The target was a phage tail protein from Lactobacillaceae.

Target sequence: MSVKISAKQELGVTKLFEVKESNKNIRATWELQKMMTKLSIVQETVGDSPADFEKVIDTMLDVQTKTINYIVNTLGLDDKQAAKVDEMEFNDTMTFAVRISSELLHIEAQPADEKETGLED

Starting nanobody binder: QVQLVQSGGGLVQAGGSLRLSCAASVRISSLLSMGWYRQAPGKQRELVADITFAGLTIYADSGKGRFTISRDNAKNTVYLQMNRLKPEDTAVYYCHALSIRGGFERAWGQGTQVTVSS

Predicted starting complex, target first:
Amino acid sequence: MSVKISAKQELGVTKLFEVKESNKNIRATWELQKMMTKLSIVQETVGDSPADFEKVIDTMLDVQTKTINYIVNTLGLDDKQAAKVDEMEFNDTMTFAVRISSELLHIEAQPADEKETGLED
Amino acid sequence: QVQLVQSGGGLVQAGGSLRLSCAASVRISSLLSMGWYRQAPGKQRELVADITFAGLTIYADSGKGRFTISRDNAKNTVYLQMNRLKPEDTAVYYCHALSIRGGFERAWGQGTQVTVSS
């Protein structure tokens, strides 16, 4: 099985990327989710010490590198496309990775006809 | 801004059970994760449990085997079932949500006291 993933907004290409639902890609996707959760946990549980600050920075750098690598490897990007990902704002890179992850895992989309659940943002 | 409203908590004897609930103002399937943290007086806040948008659960060692996080997308709510409670579980428990929208926006519930008497 495979999914076709658009990167038009992120990379400016109209061709869809065909991504296999391989054990390798699925495992990488779960590792991405664990890594993003680790960042949140570190951010929410540290104190104010210099060692705690360094831990947050090290985790953020690790997450950035692994998120970029996830996108590049999962979509099979060439060097020019990978450079475009590296030039994105970090939050946009994270959003891109989360969308790829969601599509690979077939996580339930929010269909246009599905009723909102209640409370507004 | 995501708003989180908690319910549950209170006083319970050691060995008892409580279930905490947290309702979100947005669809919880659109959040990167939701979870529970706790903080006892004079201690750093610590993770209790987290559940990702794909349903992966993560538990801190202190509650592993006794606590279960779950979610109900139809009710827009995340639950923490706490069994075999111990006095050291006494803390204020906070619901937490993480959204990637707007640069890792974080939301916290109002907090609920859980007190476990011996």

All structures, and every gain or loss described here, were computed rather than measured.

## Round 1: H96Q/G103M

Both substitutions lay in the binder's CDR3 loop, where H96 packed against and hydrogen-bonded to target E44, and G103 grazed target N91. The variant ranked far worse than the starting design, which remained the reference, the best design so far. It could not be placed reliably on the target, so its contacts were unknown. Loss of the histidine ring or of glycine's flexibility may have been responsible.

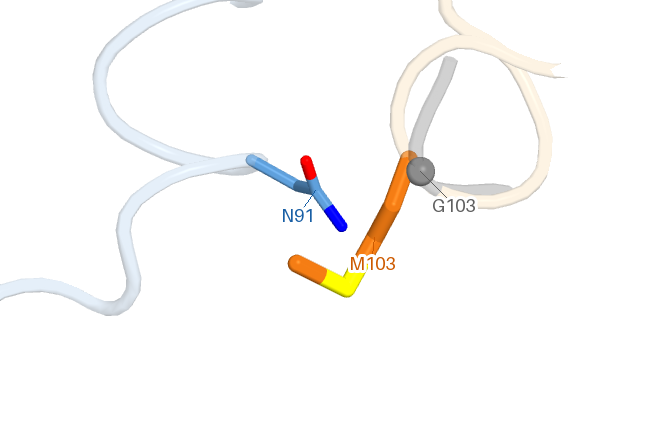
G103M near target N91, superposed on the reference pose, with the old side chain gray, the new one orange and target residues blue. These views use one predicted model apiece and draw its polar contacts as dashes; some don't hold up in repeat predictions, and the text doesn't count them.

## Round 2: R27K/T52Q/F104Q

In the reference, R27 (CDR1) formed a salt bridge with target E116, T52 (CDR2) hydrogen-bonded to target Q33, and F104 (CDR3) rested on target M94. The modelled interface deteriorated sharply, and no dependable pose emerged. Polar glutamine probably suited the methionine surface less well than phenylalanine, although the other substitutions could also have contributed.

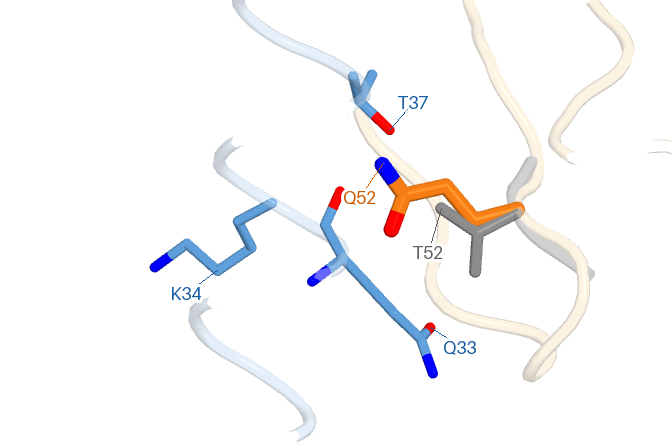
T52Q superposed on the reference pose, beside target Q33, K34 and T37.

## Round 3: I28L/I100L/R101G

Binder I100 in CDR3 packed against target V98, whereas I28 in CDR1 and R101 in CDR3 had no consistent partner. This combination ranked better and became the reference. The pose shifted, but L100 still met target V98, and L28 and G101 made no lasting contact. The contacts therefore did not explain the gain, which may have reflected a change in loop conformation.

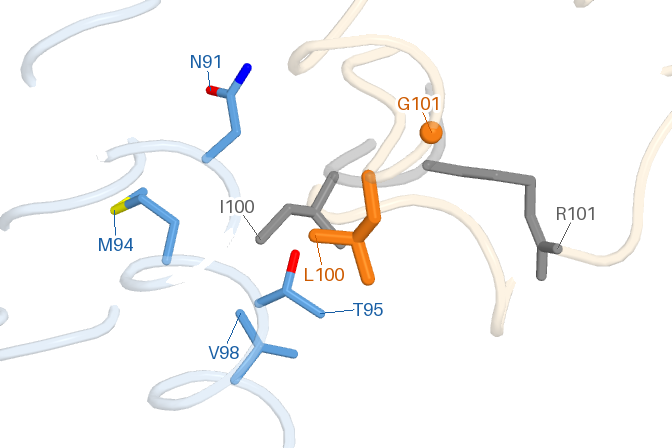
I100L/R101G with target N91, M94, T95 and V98.

## Round 4: S33V/F104S

Binder S33 in CDR1 lightly touched target T37, and F104 now lay against target N91 and M94. The pair was predicted to impair binding severely and was not kept. In a shifted pose, V33 packed against target M36 and S40, while S104 only brushed target L39, Q43 and F90. Binder L32 and F53 gained some packing, but framework contacts from Y37 to target T45 and from R45 to the target E44 backbone disappeared. Removing the aromatic ring, adding bulk at position 33, or both may have displaced the binder.

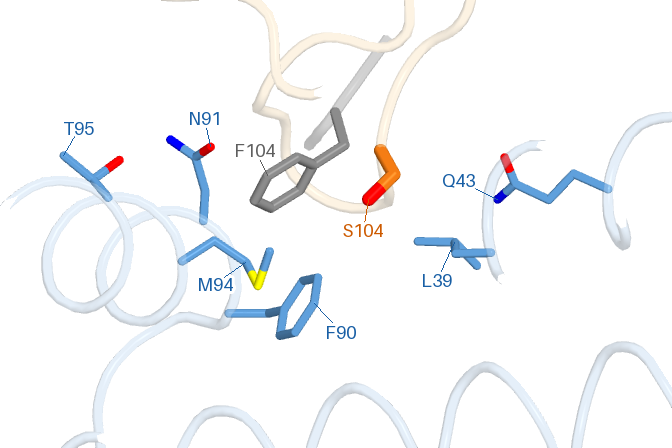
F104S with target L39, Q43, F90, N91, M94 and T95.

## Round 5: G103Q/F104D

These substitutions replaced adjacent CDR3 residues: G103, at the edge of target N91, and F104, which covered target N91 and M94. The variant ranked far below the reference and had no reliable pose. A charged carboxylate beside methionine would be costly to bury, and replacing glycine may also have restricted the loop.

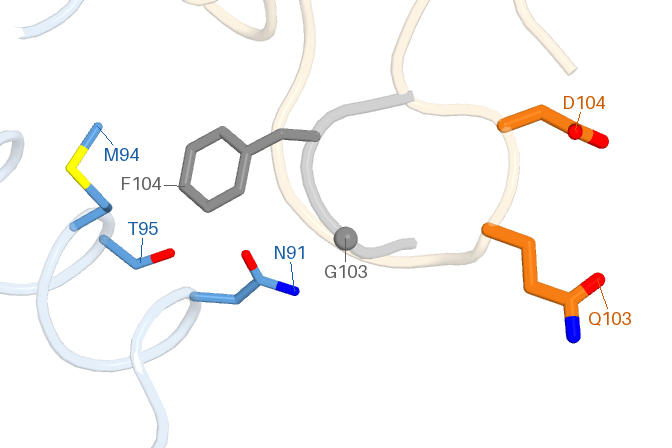
G103Q/F104D superposed on the reference pose, near target N91, M94 and T95.

## Round 6: L32Y/A54G

Binder L32 in CDR1 packed against target M36, and A54 in CDR2 against target W30. The modelled interface improved, and both substitutions were carried forward. Y32 retained the contact with target M36, reached V98 and hydrogen-bonded to the backbone of Q33, while binder G54 made only glancing contacts. Binder L100 gained target P111, and F104 exchanged target N91 for V98. Tyrosine's combination of a packing ring and a polar tip plausibly helped, although its effect was not separated from that of A54G.

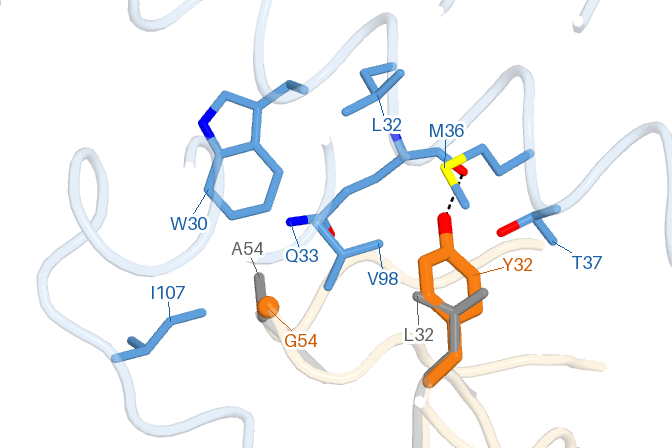
L32Y/A54G with target W30, L32, Q33, M36, T37, V98 and I107, the earlier binder superposed on the new pose.

## Round 7: R27N/H96Y/L100F

In the new reference, binder R27 formed a salt bridge with target E108, H96 hydrogen-bonded to target E44, and L100 lay against target V98, A109, Q110 and P111. The variant ranked much worse and was set aside. N27 had no stable contact, and Y96 still packed against target E44 but hydrogen-bonded to S40 instead. F100 kept leucine's partners, adding target T95 and a backbone hydrogen bond to A112. Those additions may have been outweighed by the lost polar contacts, which included a bond from binder S30 to the target Q110 backbone.

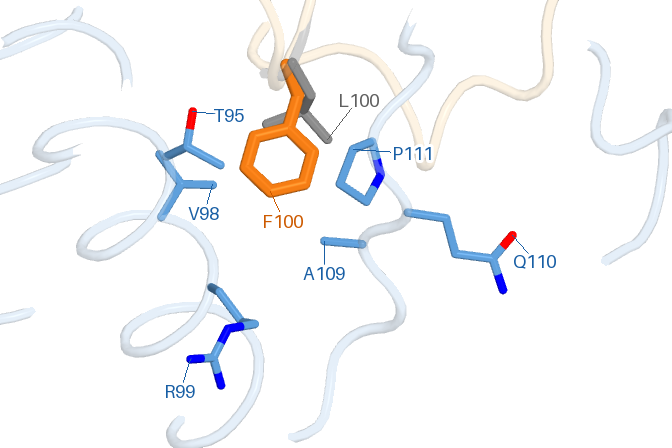
L100F with target T95, V98, R99, A109, Q110 and P111.

## Round 8: T52W/G102F/F104S

Binder T52 hydrogen-bonded to target Q33, G102 in CDR3 skimmed target T95, and F104 sat among target M36, M94, T95 and V98. A large impairment of binding was predicted, leaving the reference unchanged. The variant's placement was too uncertain to assign contacts. The new aromatic groups may have crowded the interface, while serine probably left the largely hydrophobic patch beneath F104 uncovered.

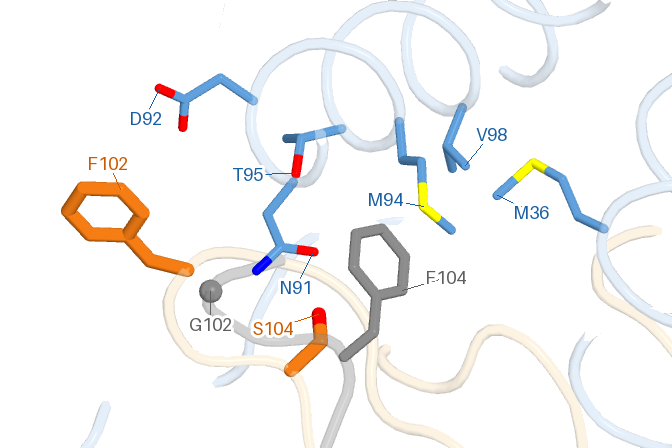
G102F/F104S superposed on the reference pose, with target M36, N91, D92, M94, T95 and V98.

## Round 9: S30N/F53Y

Binder S30 in CDR1 hydrogen-bonded to the target Q110 backbone and touched A112, while F53 in CDR2 packed against target Q33, V98, S102 and A109. The variant ranked better and replaced the reference. N30 preserved serine's contacts. Y53 packed against target Q33, V98, I107 and A109 and added a hydrogen bond to S101. Target N91 also gained a backbone hydrogen bond from binder G102 and packing from F104, which left target V98. The new hydroxyl was a plausible source of the gain, but N30 may have shared in it.

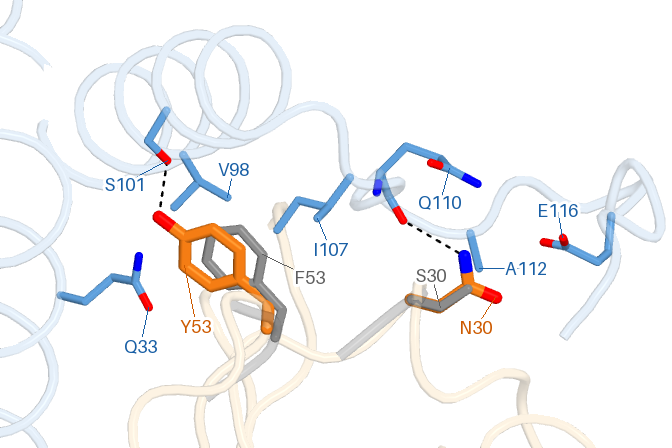
S30N/F53Y with target Q33, V98, S101, I107, Q110, A112 and E116.

## Round 10: S29P/Y32E/R106K

Binder S29 in CDR1 touched target E108 and paired backbone to backbone with Q110. Y32 packed against target M36 and V98 and hydrogen-bonded to Q33 and T37, while R106 in CDR3 formed a salt bridge with target E44. The modelled interface deteriorated greatly. The pose moved, and although K106 kept the salt bridge, E32 retained only target V98, and both P29 and N30 lacked the bonds to target Q110. Proline, which has no backbone NH, probably disrupted that pairing, and glutamate likely suited the hydrophobic site poorly.

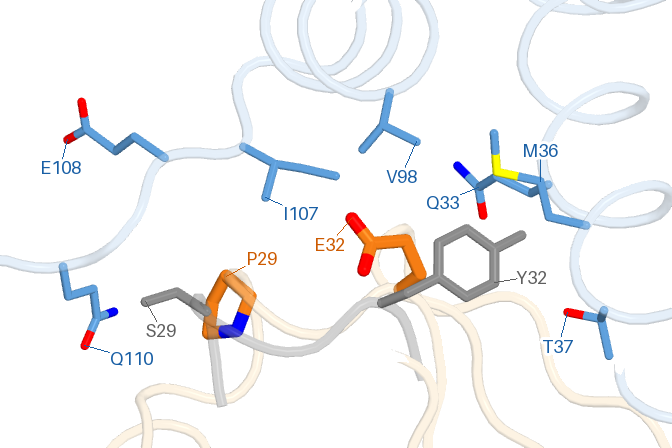
S29P/Y32E with target Q33, M36, T37, V98, I107, E108 and Q110.

## Round 11: N30S/Y32L/Y53W

This round restored the starting residues at binder positions 30 and 32 and enlarged the ring at 53. In the reference, N30 hydrogen-bonded to target Q110, Y32 to target Q33 and T37, and Y53 to target S101. The result ranked far worse. S30 made only faint contacts, L32 touched only target V98, and binder L100 lost target Q110 and P111. W53 remained well packed but bonded to target S102 instead of S101. The larger ring apparently could not offset the weakened CDR1 contacts, and may itself have disturbed them.

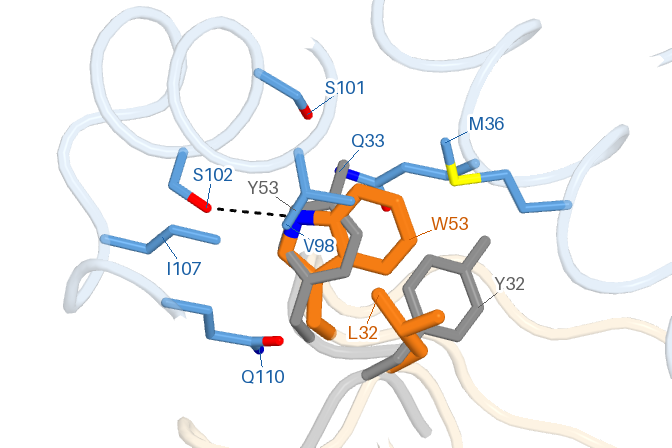
Y32L/Y53W with target Q33, M36, V98, S101, S102, I107 and Q110.

## Round 12: Y32N/L98Y/G103L

Binder Y32 bridged target Q33, M36, T37 and V98, whereas the CDR3 residues L98 and G103 scarcely reached target S40 and N91, respectively. Together, the substitutions were predicted to impair binding greatly. N32 kept only target M36, Y98 packed against target S40, and L103 remained peripheral. Binder S29 also lost target E108 and Q110. Asparagine, although able to form hydrogen bonds, was probably too short to span tyrosine's site.

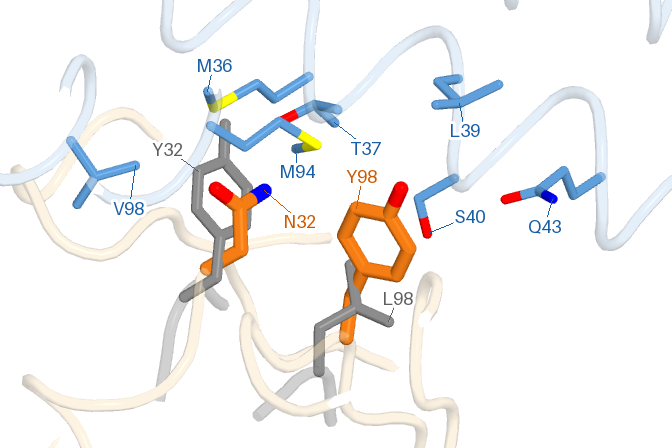
Y32N/L98Y with target M36, T37, L39, S40, Q43, M94 and V98.

## Round 13: R27Y/Y32F/L56I

Binder R27 lay against target G118 and L119, Y32 hydrogen-bonded to target Q33 and T37, and L56 in CDR2 packed against target W30, Q33 and K34. The variant ranked far below the reference. I56 kept leucine's partners, and F32 still packed against target M36 and V98 but formed neither hydrogen bond. Y27 only grazed target Q110, and binder S29 lost its backbone pairing with that residue. This suggested a role for the Y32 hydroxyl, although R27Y could also have unsettled CDR1.

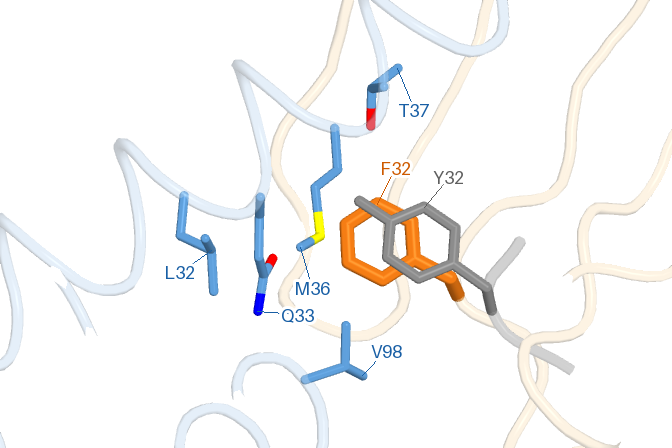
Y32F with target L32, Q33, M36, T37 and V98.

## Round 14: Y32W/Y53R/L56N

Binder Y32, Y53 and L56 all contacted target Q33. Both tyrosines also packed against target V98, and the leucine against target W30 and K34. The modelled interface deteriorated severely, with no trustworthy placement of the binder. Tryptophan may have been too bulky at position 32, while arginine and asparagine likely replaced the hydrophobic packing poorly.

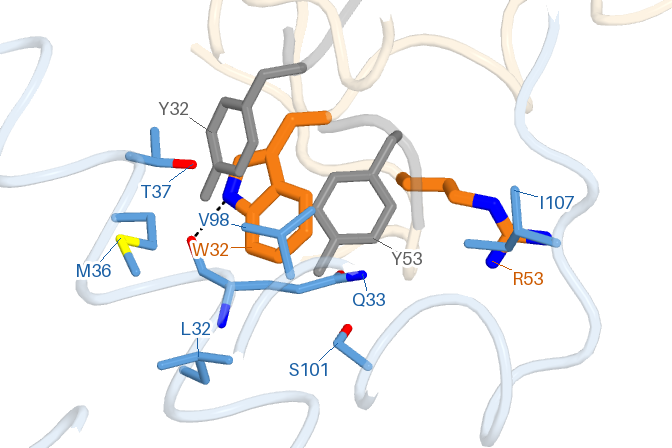
Y32W/Y53R superposed on the reference pose, with target L32, Q33, M36, T37, V98, S101 and I107.

## Round 15: Y53T/L98V

Binder Y53 packed against target Q33, V98, I107 and A109 and hydrogen-bonded to S101, while L98 had only slight contact with target S40. The pair ranked much worse. V98 of the binder remained similarly marginal, but T53 made no sustained contact. Hydrogen bonds from binder Y32 to target T37 and from G102 to target N91 also vanished. Loss of the ring's reach was the likelier cause, though an indirect effect of L98V could not be excluded.

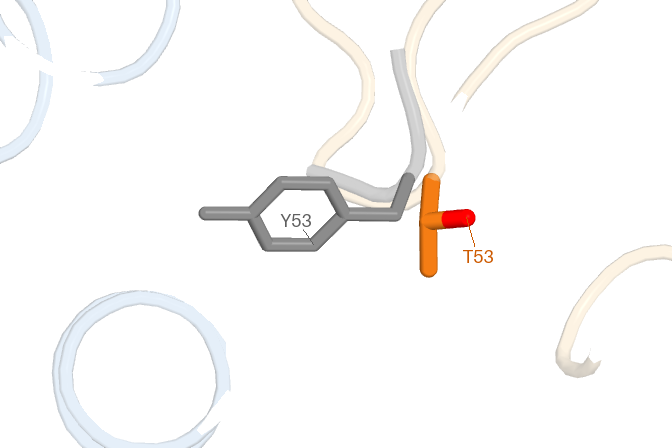
Y53T with the earlier binder superposed on the new pose and no target residue near enough to be drawn.

## Round 16: G54T/L100K

The backbone of binder G54 hydrogen-bonded to target Q33, and L100 packed against target V98, A109, Q110 and P111. Predicted binding was strongly impaired, and neither substitution was kept. T54 bonded to target Q33 and added packing against L105 and I107. K100 retained target V98 and bonded to the E108 backbone but lost leucine's other partners, while binder S29 and N30 lost their bonds to target Q110. The charge at position 100 or the added bulk at 54 may have dislodged this target loop.

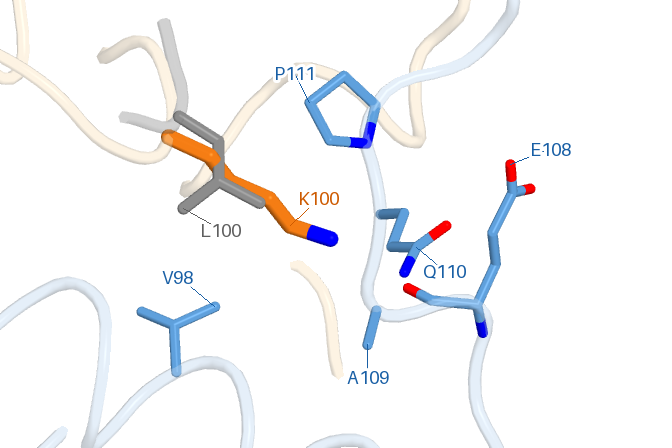
L100K with target V98, E108, A109, Q110 and P111.

## Final design and target preferences

The best design was the reference established in round 9. It carried I28L/S30N/L32Y/F53Y/A54G/I100L/R101G and ranked far better than the starting design, with a confidently predicted interface.

Final sequence: QVQLVQSGGGLVQAGGSLRLSCAASVRLSNLYSMGWYRQAPGKQRELVADITYGGLTIYADSGKGRFTISRDNAKNTVYLQMNRLKPEDTAVYYCHALSLGGGFERAWGQGTQVTVSS

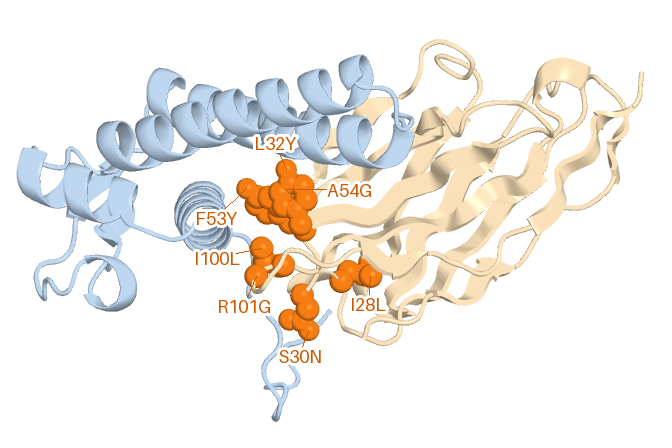
The final complex, with the target pale blue, the binder pale orange and side chains that differ from the start shown as orange spheres.

The predictions favored tyrosines at binder positions 32 and 53. Their rings packed around target V98, with hydrogen bonds from Y32 to target Q33 and T37 and from Y53 to target S101. They also favored hydrophobic CDR3 side chains, with F104 against target M36 and M94, and L100 between target V98 and the A109–P111 loop. Binder S29 and N30 held the backbone of that loop at Q110, while T52, a small G54 and L56 surrounded target Q33. Acidic target E44 was enclosed by binder Y37, H96 and W108 and paired with positively charged R45 and R106, although the framework residues in this group were never varied.

The predictions disfavored variants with polar or charged residues at binder position 104, replacements for either tyrosine, proline at 29, or lysine or phenylalanine at 100. Because substitutions always came in combination, these preferences remained inferences. Overall, the favored designs added hydrogen bonds while preserving hydrophobic packing, and new contacts did not rescue variants that lost their hold on the target Q110 backbone.